The target is a HEAT repeat domain-containing protein from Actinomycetes.

Target sequence: MCGIDAAAKEAAVSEFLDRHPHTRTDRSDHPALRGCAEIRWSDFSGCPAGLPAVFRGLLDEASAPDAERVLTNVLMDGVFHINAALPAALPFLLRLAADQTVPVRKSLLDIVVVAAALCQPVEEDDERAVRLLGSDTAHPERAQCRSAFAEHVSLLRVLMIDRALVNDEDRAILAQVA

Starting minibinder sequence: MTERERLLRELEDVIEAAEEARRRGVLTDEEELYEQAAERLYRRIRNAPELTGPIADHARLAIAEFRAAERARQ

Predicted starting complex, target first:
């Protein structure tokens, strides 16, 4: 289901746009989403072109729960893998989680925490882990995600000290990429 | 019963099924991997003040993948 069916991801985004047509307008100048619409999201394997509208949907209470659900569906490729688009999405997720007006901040942080856990290296000489999880060569998005975390580490650290948003278990996971 | 309570029970059921398979010496590496994810998700859901969509989805998927691995063993 999640991550292995690009057609299902396309359908989810199309249904989202139909239910929340205000998100189609590329007139949002929200600071957290600067640069989002300029990314060619469909260049990432399994990522719908309409992802910027889903991000815009996070900005208001009416569409935010649906937007969060669709975004999770797009950015995750099963229990142990992130989608190739997640590293490019990370700056927007971090900026939105830091914005106190965003209705689903905790859900966005949970996506970030899962990404931090799933982007850890798989050592090539660990034959069991390579068999079960796939090598880093087969999953270049792991290193790309770690690089994205490093690029935005100052914002990540600000989020990590917010006790209302980040509990001790999640902070320990985020520390691995901070 | 809330969704949170349902997921916690299902995660417990996965953990118990994996323990039984381990005692019988038939637990596969794939089953063990998903059981370890189930244990982490159980603690996360139990310890969090609320259940969020991403965590609920992750838990549902881990449960489903464990059951698929279990069926594949039989």
């Amino acid at each position: 289901m999640c991550g292995i069916d690009a057609a299902a991801k396309e359908a989810a985004v199309s249904e989202f746009l139909d239910r929340h047509p205000h998100t189609r307008t590329d007139r949002s100048d929200h600071p957290a989403l600067r640069g989002c619409a300029e990314i060619r999201w469909s260049d990432f394997s399994g990522c719908p072109a309409g992802l910027p509208a889903v991000f815009r949907g996070l900005l208001d209470e009416a569409s935010a729960p649906d937007a969060e659900r669709v975004l999770t569906n797009v950015l995750m490729d099963g229990v142990f893998h992130i989608n190739a688009a997640l590293p490019a999405a990370l700056p927007f997720l971090l900026r939105l989680a830091a914005d106190q007006t965003v209705p689903v901040r905790k859900s966005l942080l949970d996506i970030v925490v899962v990404a931090a856990a799933l982007c850890q290296p798989v050592e090539e000489d660990d034959e069991r882990a390579v068999r079960l999880l796939g090598s880093d060569t087969a999953h270049p998005e792991r290193a790309q995600c770690r690089s994205a975390f490093a690029e935005h580490v100052s914002l990540l650290r600000v989020l990590m000290i917010d006790r209302a948003l980040v509990n001790d278990e999640d902070r320990a996971i985020l520390a691995q990429v901070a | 019963m809330t969704e949170r309570e349902r997921l916690l029970r299902e995660l417990e059921d996965v953990i118990e099924a994996a323990e039984e398979a381990r005692r019988r010496g038939v637990l596969t590496d794939e089953e063990e991997l998903y059981e370890q994810a189930a244990e982490r998700l159980y603690r996360r859901i139990r310890n969090a003040p609320e259940l969020t969509g991403p965590i609920a989805d992750h838990a549902r998927l881990a449960i489903a993948e464990f059951r698929a691995a279990e069926r594949a063993r039989q």

All structures and binding effects described here were computed, not measured.

## Design 1: positions 37 and 39

Applied to the starting binder, A37->Q + E39->I was predicted to be highly detrimental to binding. In binder helix 2, A37 had rested against target F80, while E39 had no stable partner on the target. The mutant could not be placed reliably, so its contacts could not tell us which mutation was responsible. Both were dropped.

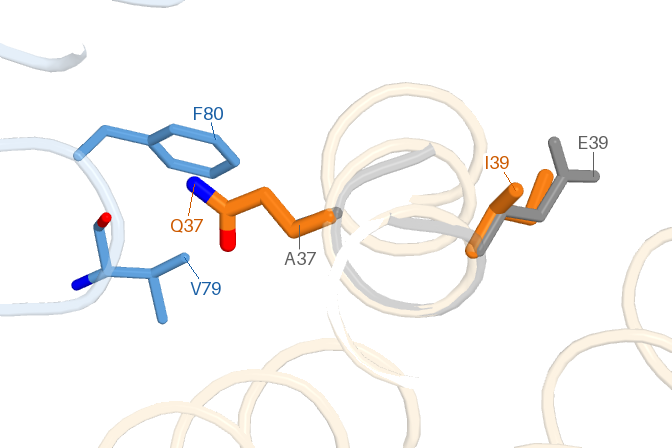
A37->Q + E39->I overlaid on the earlier pose near target V79 and F80, with old side chains gray, new ones orange and target residues blue. These views use one predicted model apiece and draw its polar contacts as dashes; the text follows the consensus of the predictions, so the two can differ.

## Design 2: position 34

With Y34->V, the binder was predicted to bind more tightly. The helix 2 tyrosine had touched target V79 and F80; valine kept only F80. Elsewhere, binder L33 gained target L132 and binder P54 gained target D110, although binder L61 lost target V79. The smaller side chain may have let the helices settle more comfortably. This became the best design so far.

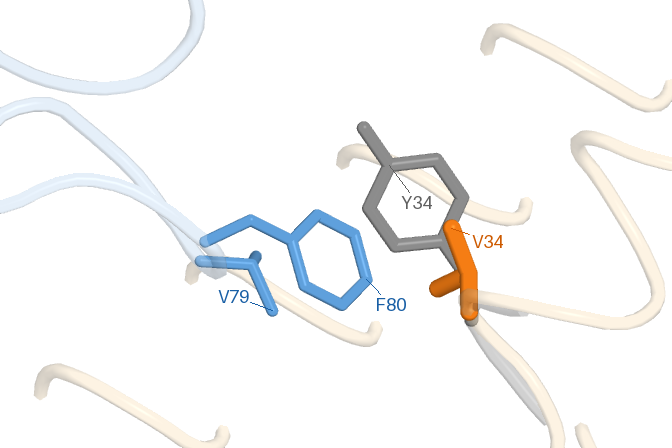
Y34->V beside target V79 and F80.

## Design 3: positions 29, 33 and 54

Applied to the best design so far, D29->T + L33->M + P54->T strongly disfavored predicted binding. Binder D29 had formed salt bridges with target R128 and R131, L33 had lain against target F80, L132 and L133, and P54 had nestled among target E68, S107, D110 and I111. No dependable pose emerged. Losing the charge or the rigid proline ring could each have been costly.

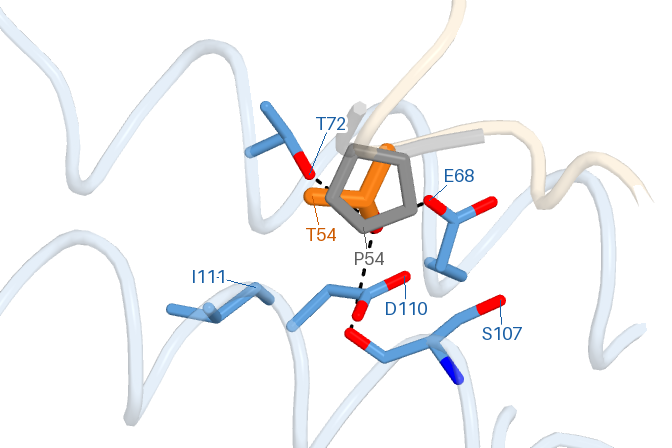
P54->T among target E68, T72, S107, D110 and I111.

## Design 4: positions 44 and 54

R44->Y + P54->A was predicted to be very damaging to binding. From helix 2, R44 had paired with target D110 and D170, salt bridges that tyrosine cannot make. Alanine also offers less surface than proline at the start of helix 3. Again the placement was too uncertain to separate the two effects.

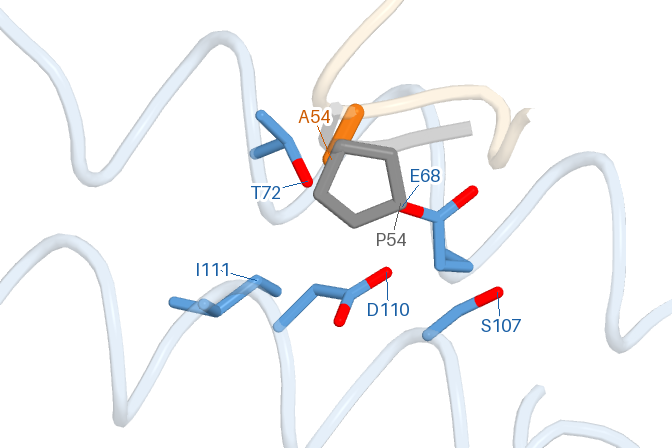
P54->A among target E68, T72, S107, D110 and I111.

## Design 5: positions 44 and 65

With R44->K + E65->N, the modelled binder appeared to bind about as tightly as before. Lysine gave up arginine's contact with target V113 but kept the salt bridges to target D110 and D170, suggesting that charge was what mattered. In helix 3, asparagine touched target V79 as glutamate had. The pair was not adopted.

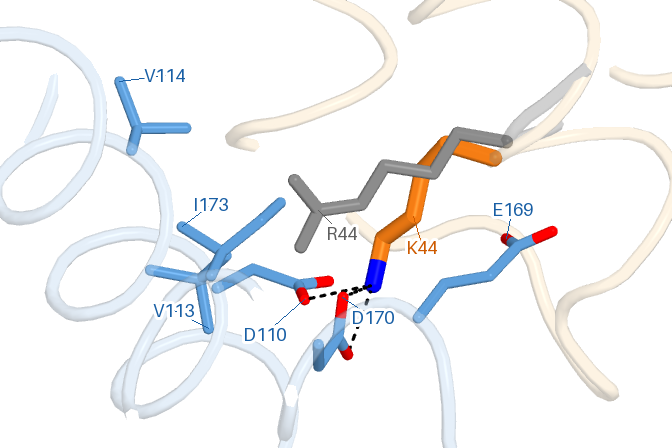
R44->K near target D110, V113 and D170.

## Design 6: positions 37 and 65

A37->L + E65->I strongly disfavored binding in the prediction. Leucine reached target V79 as well as F80, and isoleucine stayed on V79. That target valine also gained binder L61 but lost binder A62. Hydrophobic side chains suit this patch chemically, so I suspect crowding, though the contacts hardly explained so large a loss.

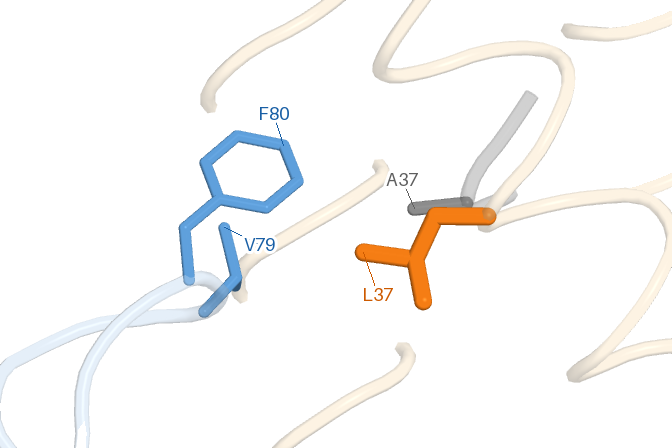
A37->L beside target V79 and F80.

## Design 7: positions 44 and 53

Applied to this binder, R44->K + G53->H was predicted to be beneficial for binding. Lysine again held target D110 and D170. At the start of helix 3, glycine had only grazed the target, whereas histidine lay against its E68, R69 and T72. Binder R43 also gained a salt bridge to target E169. The added surface plausibly helped, but neither mutation was tested alone. Both were carried forward.

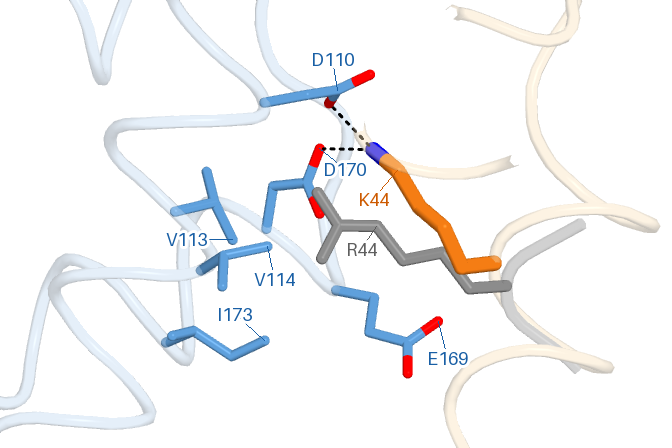
R44->K near target D110, E169 and D170.

## Design 8: positions 44, 47 and 58

With K44->R + N47->Y + H58->Q, the binder was expected to bind less tightly. Arginine kept both salt bridges but lay near the like charge of target K106, and tyrosine found no lasting contact where asparagine had brushed target E169. In helix 3, H58 had packed against target V79 and hydrogen-bonded to its backbone. Glutamine bonded to the backbone of target G78 instead, keeping target V114 but losing V79, which may have loosened the fit.

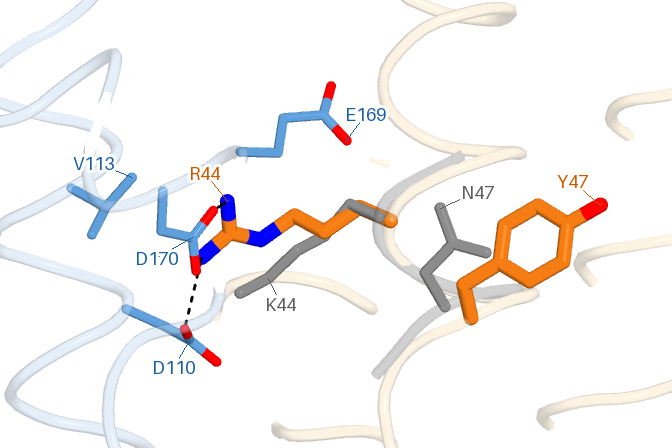
K44->R + N47->Y near target D110, V113, E169 and D170.

## Design 9: positions 40, 53 and 57

Applied to the best design so far, R40->K + H53->G + D57->Y favored predicted binding. In helix 3, D57 had scarcely reached target T72; tyrosine spread across T72, N73 and M76. Binder H58 also gained target M76, and binder E65 gained target M1. Since glycine surrendered the histidine's packing and K40 made no persistent contact, the tyrosine seemed the likeliest contributor, though it was not isolated. All three were kept.

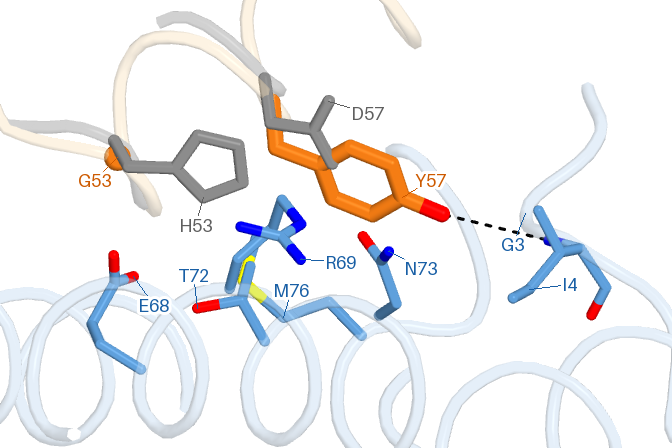
D57->Y + H53->G near target E68, R69, T72, N73 and M76.

## Design 10: positions 57 and 65

Y57->F + E65->I was predicted to be detrimental to binding. Without its hydroxyl, the ring kept target T72 and reached I4 but left N73 and M76. Isoleucine retained target V79 and lost M1. A polar tip on the ring may suit this partly polar surface, although the loss could equally have come from binder position 65.

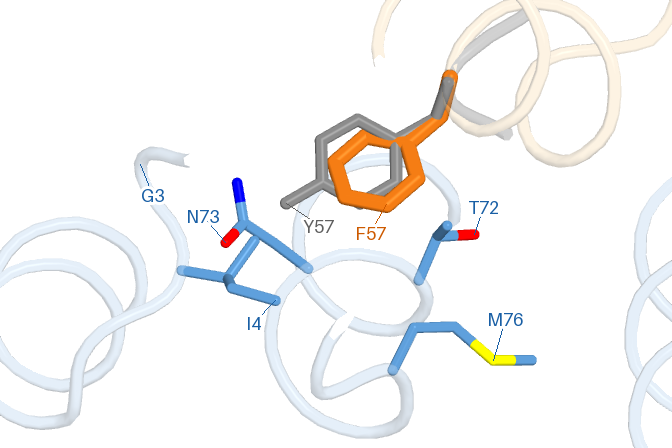
Y57->F near target I4, T72, N73 and M76.

## Design 11: positions 29, 37 and 54

With D29->E + A37->I + P54->K, the binder was predicted to bind far less tightly. Glutamate preserved the charge that had faced target R128 and R131, isoleucine added bulk where alanine had met target F80, and a long, charged lysine replaced the compact proline beside target I111. With no trustworthy pose, I could only note that this was another large loss involving binder P54.

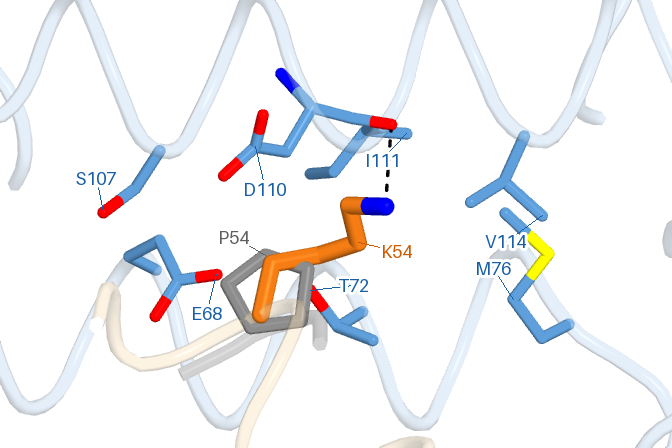
P54->K among target E68, T72, S107, D110 and I111.

## Design 12: position 37

On its own, A37->Q was roughly binding-neutral in the prediction. Glutamine kept alanine's contact with target F80 and added V79 without evident benefit, so alanine stayed. This cast suspicion on E39->I, or the combination, in design 1, although the binder had changed in the meantime.

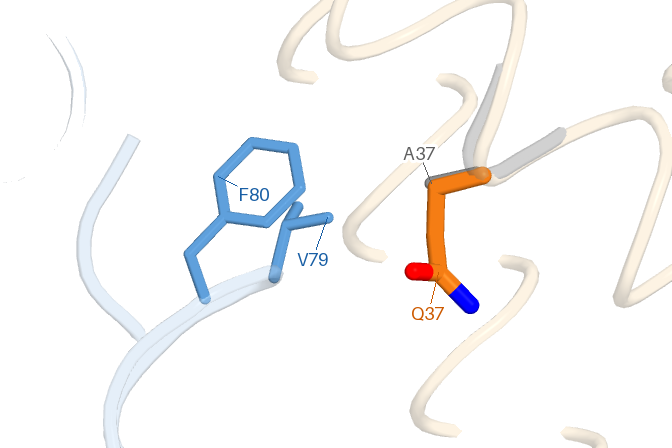
A37->Q beside target V79 and F80.

## Design 13: positions 33 and 37

Applied to this binder, L33->M + A37->F was predicted to harm binding. Methionine kept leucine's partners, target F80, L132 and L133, and phenylalanine touched both target V79 and F80. However, binder H58 lost its hydrogen bond to the target V79 backbone, and binder A62 lost its packing there. The rigid ring may have nudged helix 3 away in a manner that flexible glutamine had not.

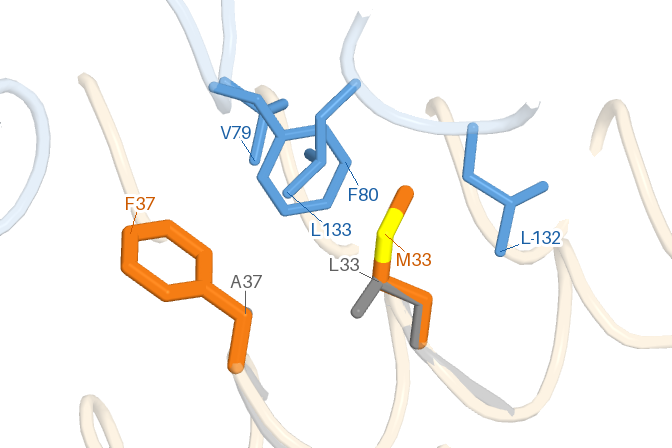
L33->M + A37->F against target V79, F80, L132 and L133.

## Design 14: positions 54, 57 and 65

With P54->L + Y57->W + E65->W, modelled binding was much weaker. Yet each new side chain found partners: leucine on target T72, D110, I111 and V114, W57 around target M76 with a hydrogen bond to N73, and W65 on target M1, V79 and F80. Meanwhile, binder E30, H58 and A62 lost target L132, M76 and V79, respectively. Local bulk was perhaps accommodated at the expense of the wider fit.

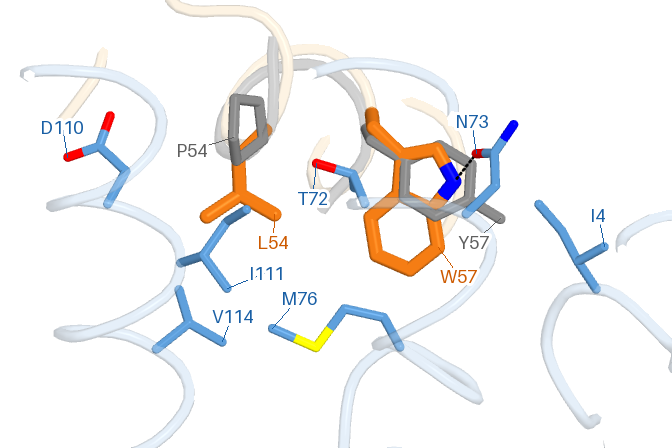
P54->L + Y57->W near target T72, N73, M76, D110 and I111.

## Design 15: positions 52, 55 and 61

T52->K + I55->H + L61->V strongly disfavored computed binding. In the loop before helix 3, T52 had touched target K106 and S107 and hydrogen-bonded to D110. Binder I55 had also leaned on target D110, and L61 on target G78. Lysine might have lost that hydrogen bond and repelled target K106, but the complex was too uncertain to check.

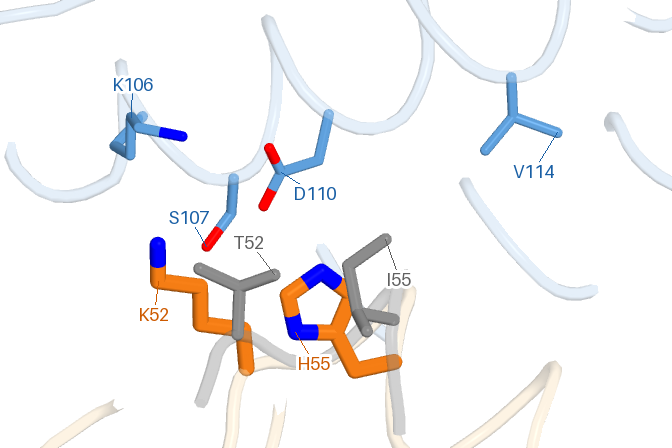
T52->K + I55->H near target K106, S107, D110 and V114.

## Design 16: position 55

I55->Y was predicted to be detrimental to binding. Tyrosine kept isoleucine's contact with target D110 and added V114, but binder K44 traded its salt bridge with target D110 for one with E169. Binder T52 and P54 also lost target K106 and T72, respectively. The larger ring apparently disturbed the arrangement around the target aspartate by more than its extra packing repaid.

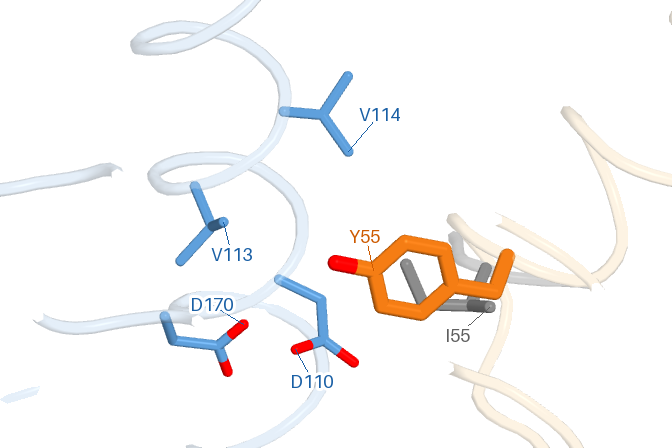
I55->Y near target D110, V113, V114 and D170.

## Design 17: positions 37 and 65

With A37->D + E65->D, the binder was expected to bind far less tightly. Alanine had touched target F80, and glutamate target M1 and V79; neither aspartate held a stable contact. The binder shifted, and its Y57 lost target N73. Aspartate carries its charge close to the backbone, with little aliphatic surface, which probably suited this hydrophobic patch poorly.

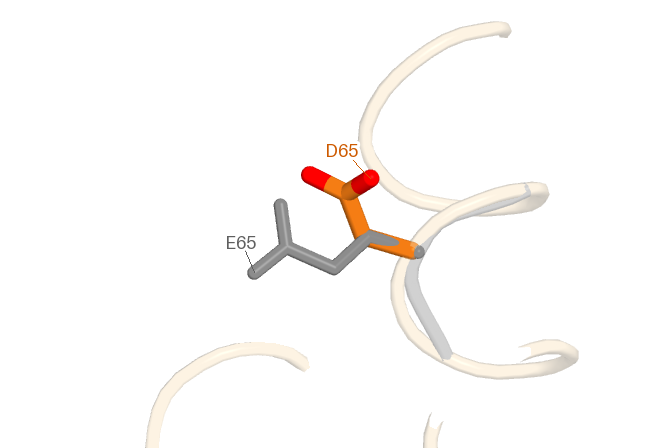
E65->D with the old binder overlaid on the new pose and no target residue near enough to draw.

## Design 18: positions 9, 34 and 37

Applied to the best design so far, R9->E + V34->N + A37->Q was predicted to be about binding-neutral. Position 9, in helix 1, engaged the target with neither charge. Asparagine kept valine's contact with target F80, and glutamine again touched target V79 and F80. Neutral amides thus seemed tolerable here, but none of the three mutations was retained.

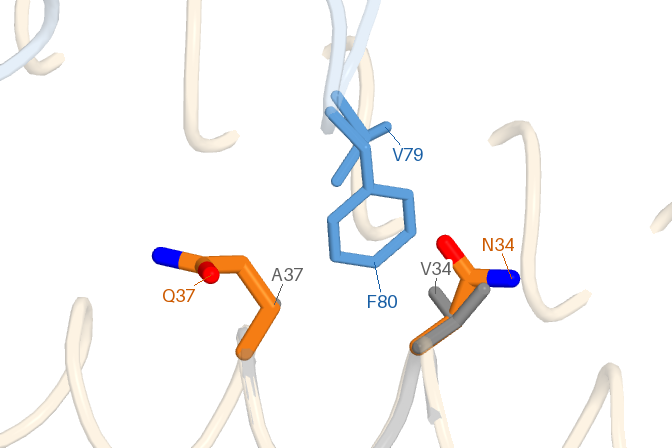
A37->Q + V34->N beside target V79 and F80.

## The resulting binder

Design 9 was the best overall, with predicted binding far better than at the start. Its net mutations were Y34->V + R40->K + R44->K + D57->Y.

Final sequence: MTERERLLRELEDVIEAAEEARRRGVLTDEEELVEQAAEKLYRKIRNAPELTGPIAYHARLAIAEFRAAERARQ

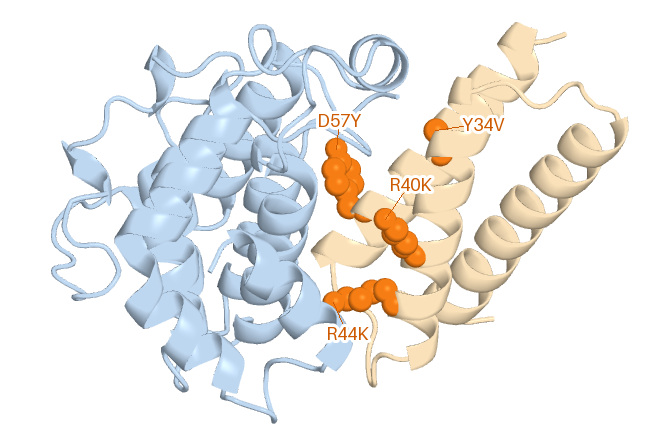
The whole final complex, with the target pale blue, the binder pale orange and side chains that differ from the start as orange spheres.

## What the predictions favored

Along binder helix 2, the favored designs had acidic D29 and E32 facing target R128, with D29 also reaching target R131, and leucine at 33 against target F80, L132 and L133. Valine was preferred to tyrosine at 34. Position 37 accepted alanine or glutamine, whereas designs with a large hydrophobic residue or aspartate there fared worse, always alongside other mutations. Position 44 supplied a positive charge, lysine or arginine, to target D110 and D170.

In the binder's loop and helix 3, the predictions favored keeping T52, P54 and I55 around target D110. Every design that replaced the proline fared far worse, though none changed it alone. The best design also had tyrosine at 57 over target T72, N73 and M76, histidine at 58 bonded to the target V79 backbone, and L61, A62 and E65 along target G78 and V79.

Above all, the predictions argued against adding bulk where the interface was already filled, or placing short acidic side chains by target V79 and F80. Larger side chains accompanied predicted gains at binder positions 53 and 57, where the original residues had hardly reached the target.